Predicted effects of edits to a minibinder against a putative methyltransferase

The target was a putative methyltransferase from Rosoideae.

Target sequence: MHAEFTSQKSVEVENKNRNKVKGALEAYREILTKSEAQNCNWSYIKAAMDLKKQGKWVNKMKQVGSIAGVKVGDRFRHRAQLTIVGLHQQFTCGIDYMWRNDGKILATSIVDSGRYVNNLQSSDILIYSGQGGKSLFHKTKPTYQTKPTDQIMQGGNLALRNSKEEGTPIRVIRRLKHSKGSCYVYYGLYTVERVLQERQLGIMIYKFMLRRKSGQPELSFDSS

Starting minibinder sequence: SKRTFNFDAFSEKDQKEILELVKMLQKNPESLKLLMSMAGLDPDLKLSDKQLLKFVARLYQVIFDELNDEDYDPNDMPDIKEVLES

Predicted structure:
């Protein structure tokens, strides 16, 4: 009686949260369709901003852990959708973080680009490269000229190190390429197990070894 | 050596789109604050006109790379704070 009643309420709350997420994504797609008719290069960011003005973003407070209404394996076309649903609230960097009330920053989520194998050592281990320091001459938009410099333990890198020390979970989103374009897939929760330094192309970079938390659904990428 | 921002390296079409976005954000402070927060900046930070141009150009570049360049890693590009300081 008590356990069954509790299970029914938990399912009802999960369904309500799921419907809020699906509703926000549907509203985003409606706005995006109108914006794309105007042939704007940043139309999906504009659509996300318009949706924010309508008060339709969900899970807006940065948080550690799972996100209400978002399931392991959920797929998103754009980075902006990760923000709309609360998975990753950073447009320009792969590491997102929050301030704890004592001023310490903790990582909340990472986006793995999928271009450079962040060497999966096993199905449960992801080796993730830190941010900064690398100088890439942009092939088509050469707006900056920089020399490679060592990565610094600040910002997102520091947030990941702090998350290792605190044992707090990290949401992992990976960008996957398909024949019909790319998408972002939510892989679930990981913890930072090790922080390493490695010399690569003449600079020192950080490597973060993340281990996937047990008890989460397995992911398959053979479906088309 | 120091980072060098070169707006003239953008095409004329891209320059026009960047400047139009700058104008829109100047007229919409709440939108600018939101976008700054989403880029990891203090939303209450006051940007000079030059810093705002750098910020918007950086976002435009990330958006273009996402939509057109399947082989990019945003962590390889300069951090937004470094962009504003250059």
């Amino acid at each position: 009686m008590h356990a069954e009643f509790t299970s029914q309420k938990s399912v009802e709350v999960e369904n309500k949260n799921r419907n809020k997420v699906k509703g926000a994504l549907e509203a985003y797609r409606e706005i995006l369709t109108k914006s794309e008719a105007q042939n704007c290069n940043w139309s999906y960011i504009k659509a996300a901003m318009d949706l924010k003005k309508q008060g339709k973003w969900v899970n807006k407070m940065k948080q550690v852990g799972s996100i209400a209404g978002v399931k392991v394996g959920d797929r998103f076309r754009h980075r902006a959708q990760l923000t709309i649903v609360g998975l990753h609230q950073q447009f320009t960097c792969g590491i997102d973080y929050m301030w704890r009330n004592d001023g310490k920053i903790l990582a909340t989520s990472i986006v793995d680009s999928g271009r450079y194998v962040n060497n999966l050592q096993s199905s449960d281990i992801l080796i993730y490269s830190g941010q900064g320091g690398k100088s890439l001459f942009h092939k088509t938009k050469p707006t900056y000229q920089t020399k490679p410099t060592d990565q610094i333990m600040q910002g997102g890198n520091l947030a990941l190190r702090n998350s290792k020390e605190e044992g707090t979970p990290i949401r992992v989103i990976r960008r996957l390429k398909h024949s019909k374009g790319s998408c972002y897939v939510y892989y679930g929760l990981y913890t930072v197990e090790r922080v390493l330094q490695e010399r690569q192309l003449g600079i020192m970079i950080y490597k973060f070894m993340l281990r996937r938390k047990s008890g989460q659904p397995e992911l398959s990428f053979d479906s088309s | 050596s120091k980072r060098t921002f070169n707006f003239d390296a953008f095409s004329e079409k891209d320059q026009k789109e960047i400047l139009e976005l700058v104008k829109m954000l100047q007229k919409n402070p709440e939108s600018l604050k939101l976008l700054m927060s989403m880029a990891g900046l203090d939303p209450d930070l006051k940007l000079s006109d030059k810093q705002l141009l750098k910020f918007v150009a950086r976002l435009y570049q990330v958006i273009f790379d996402e939509l057109n360049d399947e082989d990019y890693d945003p962590n390889d590009m300069p951090d937004i704070k470094e962009v504003l300081e250059s």

All structures and binding effects described here came from computation rather than measurement.

(1) S1Y was predicted to leave binding essentially unchanged relative to the starting design, which served as the template. Ser1, at the binder's N terminus, had no stable partner, whereas Tyr1 rested against target Lys147. Nearby, binder Arg3 reached target Tyr144, and binder Thr4 formed a backbone hydrogen bond with target Gln145, while distant contacts with target Tyr116 and Leu136 disappeared. The edit was not kept.

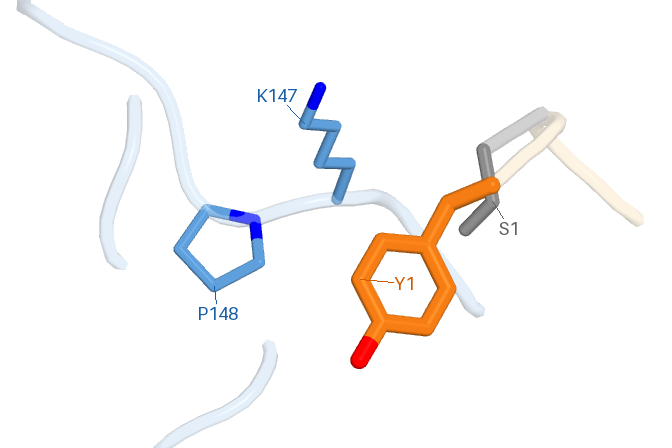
S1Y beside target Lys147 and Pro148, with the old side chain in gray, the new one in orange and target residues in blue. Throughout, dashed lines are the polar contacts of just the one model drawn; a bond that most other predictions lack is treated as absent in the text.

(2) D76L came out level with the template in the prediction. Binder Asp76, in the loop after helix 3, had formed a salt bridge with target Lys134 and touched target Leu136. Leucine gave up both interactions and lay against Lys134 instead. Nonpolar contact with the lysine's carbon chain may have offset the lost charge pair, or that pair may have contributed little. The template was retained.

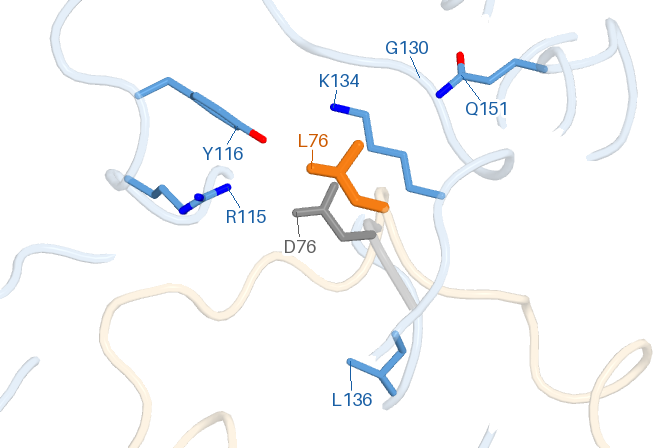
D76L with target Arg115, Tyr116, Lys134 and Leu136.

(3) For K27E, no appreciable change in binding was predicted. Neither lysine nor glutamate at this position in binder helix 1 made lasting contact with the target, which probably explained why a charge reversal was tolerated. The template kept Lys27.

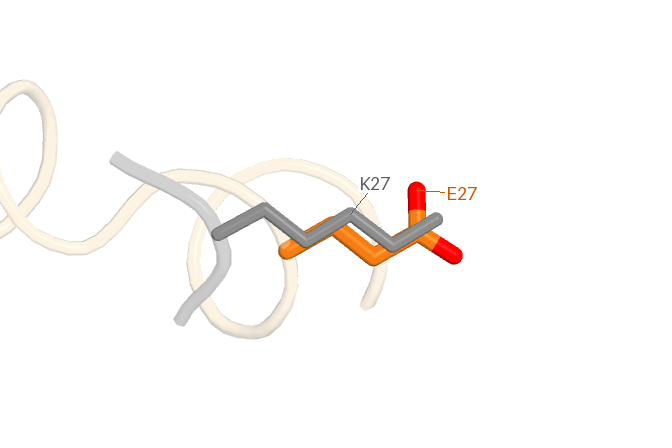
K27E, with no target residue near enough to be shown.

(4) The L67K variant was predicted to bind about as tightly as the template. Leu67 in binder helix 3 lay against target Tyr44, and lysine did the same. The methylene groups of lysine can cover an aromatic ring, so they plausibly stood in for leucine despite the added charge. The edit was not carried forward.

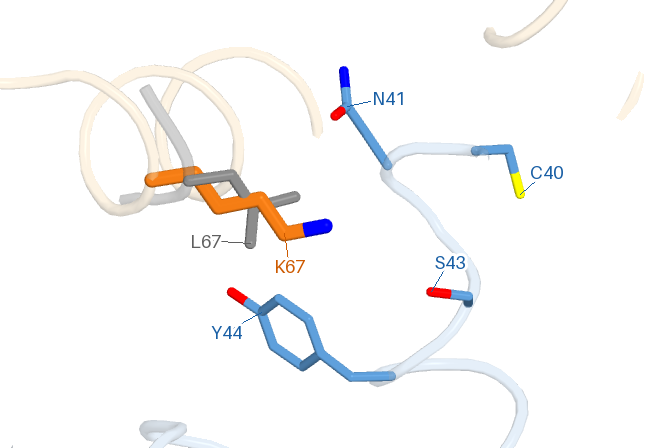
L67K with target Cys40, Asn41, Ser43 and Tyr44.

(5) F64M made little difference to predicted binding. In binder helix 3, Phe64 had leaned on target Lys141, whereas the more flexible methionine met target Asn41 in a different loop. One contact appeared to replace another of similar value, and the template stayed as it was.

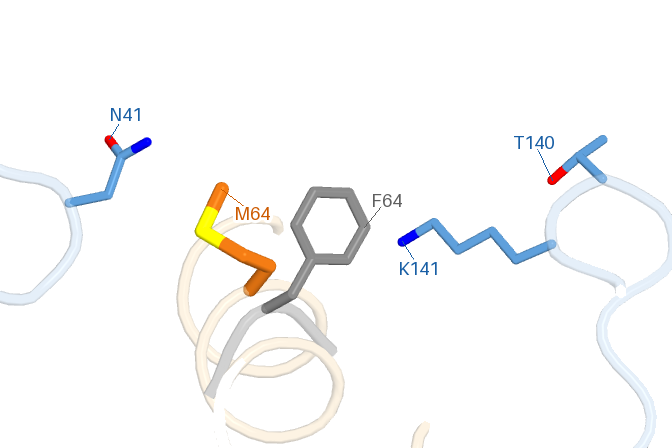
F64M with target Asn41, Thr140 and Lys141.

(6) D79G was predicted neither to strengthen nor to weaken binding. Binder Asp79, in the loop before helix 4, only grazed target Cys93 and Gln131, and glycine had no persistent partner. The carboxylate therefore seemed to contribute little at the interface. This edit was also set aside.

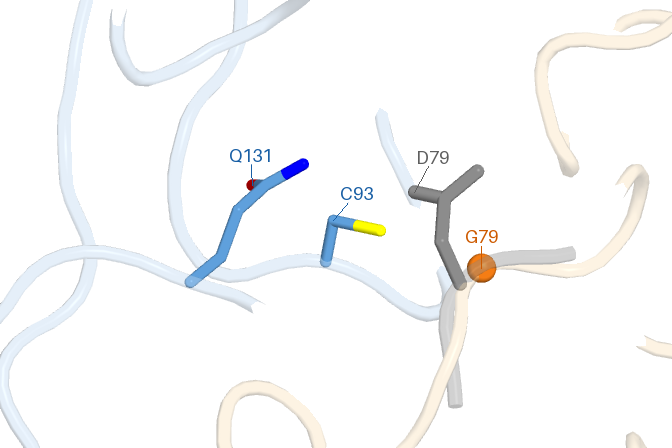
D79G with target Cys93 and Gln131.

(7) L35G+F64W came out roughly even with the template in the prediction. Leu35 in binder helix 2 had sat against target Met49 and Phe91, but glycine kept only a glancing contact with Met49. At binder position 64, the larger tryptophan retained target Lys141 and also reached Asn41. A gain there could have masked a loss of hydrophobic packing at position 35, although both edits could equally have been neutral. Neither was adopted.

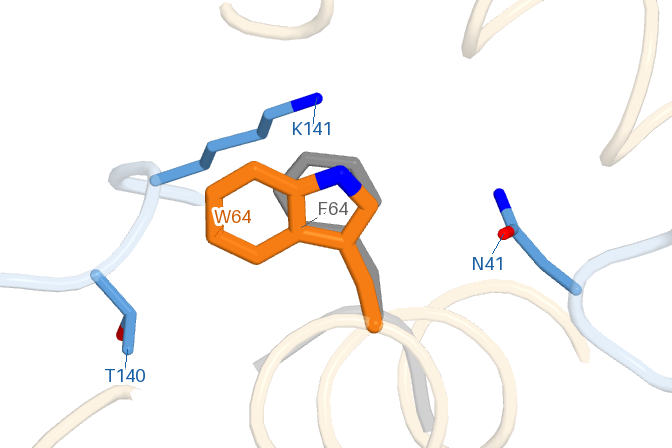
F64W with target Asn41, Thr140 and Lys141.

(8) With A9V+M38Y, predicted binding remained about the same. Binder loop residue Ala9 had rested on target Pro142, while valine only brushed Pro142 and Thr143. In binder helix 2, Tyr38 preserved the methionine's contacts with target Trp57, Thr83 and Phe91, including the backbone hydrogen bond to Phe91, and extended to Gln89. This partly aromatic patch appeared to have room for a ring, but the pair offered no net advantage and was dropped.

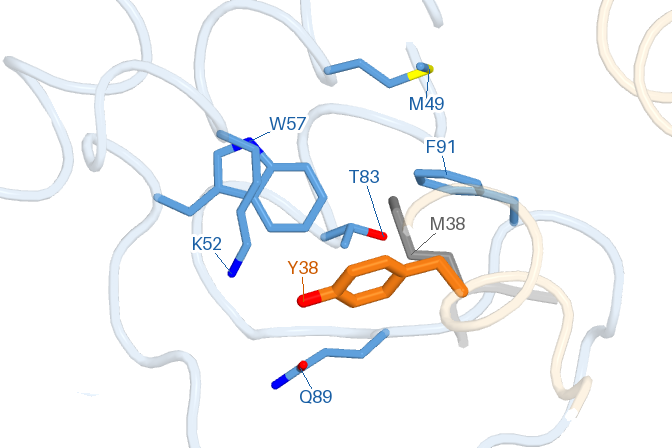
M38Y with target Trp57, Thr83, Gln89 and Phe91.

(9) R3Y+D76F was predicted to bind much like the template. Arg3 in the binder's strand had lacked a stable partner, whereas tyrosine met target Thr146. Alongside it, binder Lys2 and Thr4 formed backbone hydrogen bonds with target Lys147 and Gln145, respectively. Binder Phe76 contacted target Ser129 in place of Lys134 and Leu136. The added strand pairing brought no evident benefit in this combination, and the starting design remained the template.

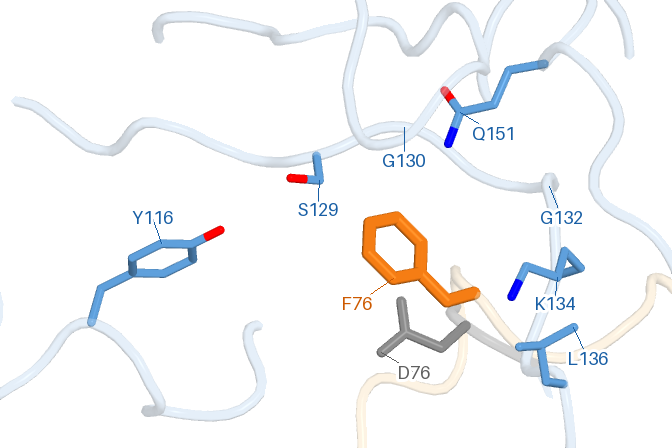
D76F with target Ser129, Lys134 and Leu136.

(10) V62E was predicted to strengthen binding. Val62 in binder helix 3 had touched target Thr92; glutamate kept that contact and added a salt bridge with target Arg79. Its longer, negatively charged side chain could pair with the arginine as valine could not, which was the likely source of the gain. Other changes may have helped: binder Tyr72 hydrogen-bonded to the same arginine, and binder Asp65 and Asp69 formed salt bridges with target Lys141, although some packing on target Tyr116, Leu136 and Tyr144 was lost. This variant became the template.

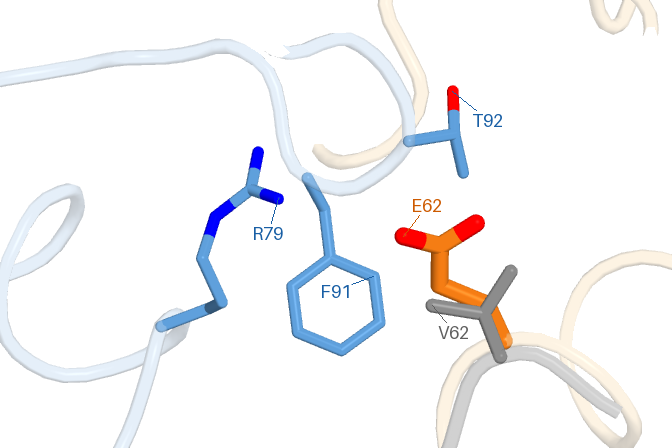
V62E with target Arg79, Phe91 and Thr92.

(11) Adding L21M gave a variant predicted to bind more tightly than the new template. Leu21 in binder helix 1 had contacted target Trp42, and methionine reached both Trp42 and Lys46, a turn further along the same target helix. The longer, unbranched side chain probably fitted this surface more fully. Binder Glu17 also gained a hydrogen bond from its backbone to Trp42, and binder Met38 met target Ile45. The edit joined V62E in the template.

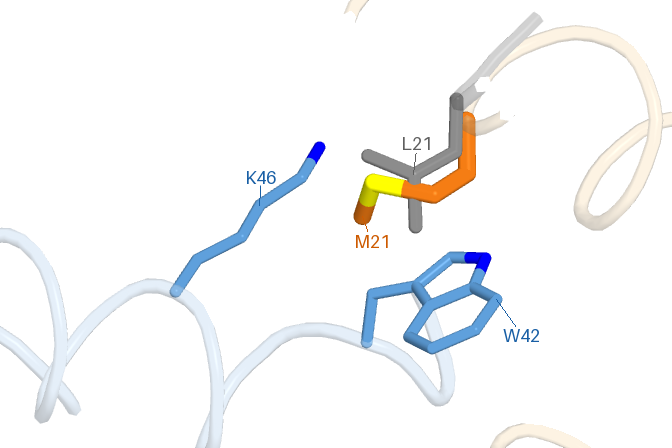
L21M with target Trp42 and Lys46.

(12) D73E had no clear effect on predicted binding. In the current template, binder loop residue Asp73 hydrogen-bonded to target Ser113 and formed a salt bridge with target Arg115. Glutamate held on to Ser113 and touched target Tyr116, but lost the salt bridge and brought its negative charge near target Asp112. The new packing may have compensated for the less favorable electrostatics. Asp73 was retained.

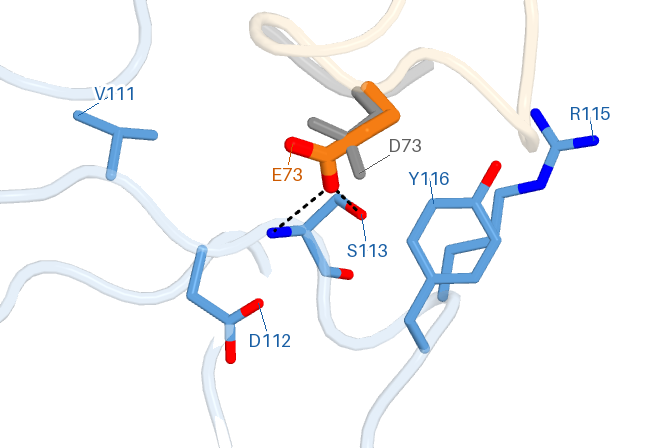
D73E with target Asp112, Ser113, Arg115 and Tyr116.

(13) R3V+L59V came out ahead in the prediction. Binder Arg3, which in this template lay against target Thr146, became a valine that only skimmed target Tyr144, Gln145 and Thr146. Its binder neighbor Lys2 gained a backbone hydrogen bond with target Lys147. In binder helix 3, Val59 kept the leucine's contact with target Trp42 and added Phe91. Valine's preference for strands may have steadied the backbone pairing, or its compact shape may have suited the aromatic pair. Neither edit was tested alone, so the gain could not be assigned, and both entered the template.

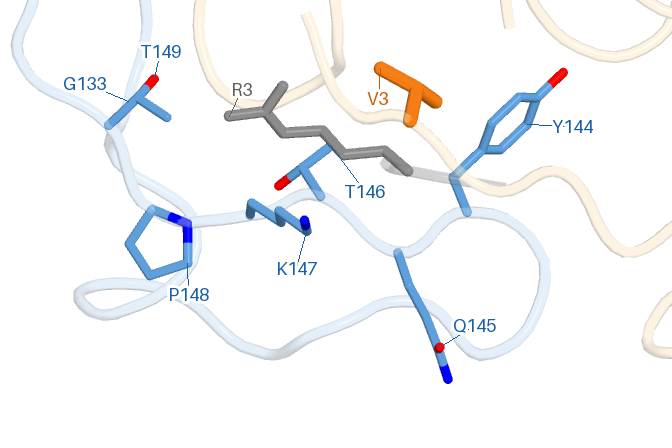
R3V with target Tyr144, Gln145, Thr146 and Lys147.

(14) The F5T variant was predicted to bind about as well as the updated template. Threonine, like phenylalanine, lay against target Tyr144 from the binder's strand, suggesting that this position did not require an aromatic ring. Around that tyrosine, binder Gln61 gained contact while binder Lys54 and Pro78 lost it. The template kept Phe5.

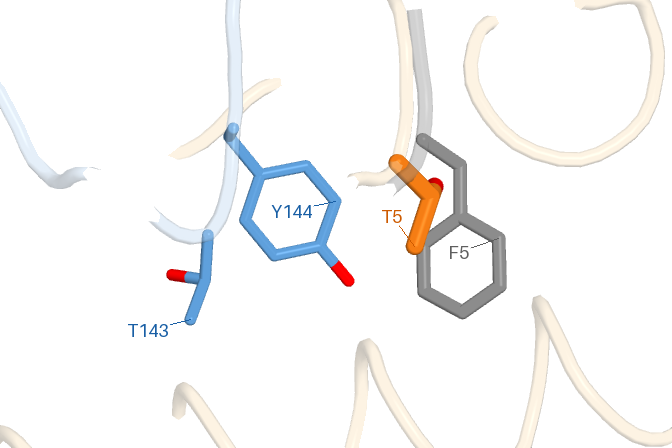
F5T with target Thr143 and Tyr144.

(15) D76N left predicted binding largely unaltered. In this template, binder Asp76 formed a salt bridge with target Arg115 and a hydrogen bond with target His138. The neutral asparagine instead hydrogen-bonded to target Lys134 and touched Leu136. As with leucine and phenylalanine at this position, the loop seemed able to find alternative partners without a negative charge. The edit was not kept.

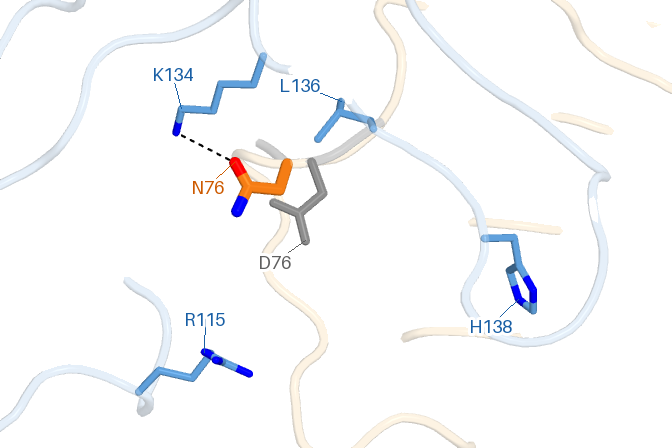
D76N with target Arg115, Lys134, Leu136 and His138.

The best design overall was variant 13, which carried R3V+L21M+L59V+V62E and was predicted to bind far more tightly than the starting design.

Final minibinder sequence: SKVTFNFDAFSEKDQKEILEMVKMLQKNPESLKLLMSMAGLDPDLKLSDKQLLKFVARVYQEIFDELNDEDYDPNDMPDIKEVLES

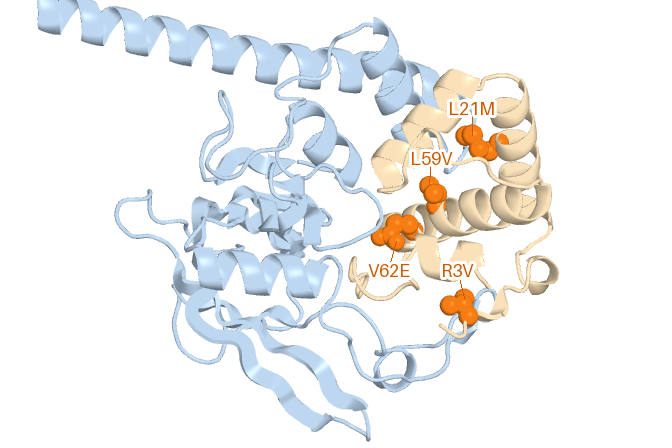
The final complex, with the target in pale blue, the binder in pale orange and the side chains of R3V+L21M+L59V+V62E as orange spheres.

Taken together, the predictions favored a binder that combined charge pairing with nonpolar cover of the target's aromatic residues. The preferred side chains were glutamate at binder position 62, facing target Arg79, and a flexible methionine at 21, against target Trp42 and Lys46. Valines at binder positions 3 and 59 were favored as a pair, one within the segment that paired with the target backbone from Thr143 to Lys147, the other against target Trp42 and Phe91. Binder Leu34 and Ile63 supplied further hydrophobic packing, and binder Glu66 hydrogen-bonded to target Tyr44 and Tyr184, although these positions were never varied.

No variant was predicted to impair binding clearly, so the main choices to avoid were those that were outranked: a short nonpolar valine at binder position 62, leucine at 21, and Arg3 together with Leu59. The substitutions tried singly at binder positions 1, 5, 27, 64, 67, 73, 76 and 79 were tolerated without benefit. The predictions gave little reason to add bulk at the N terminus, reverse a charge away from the interface, or trade one loop contact for another.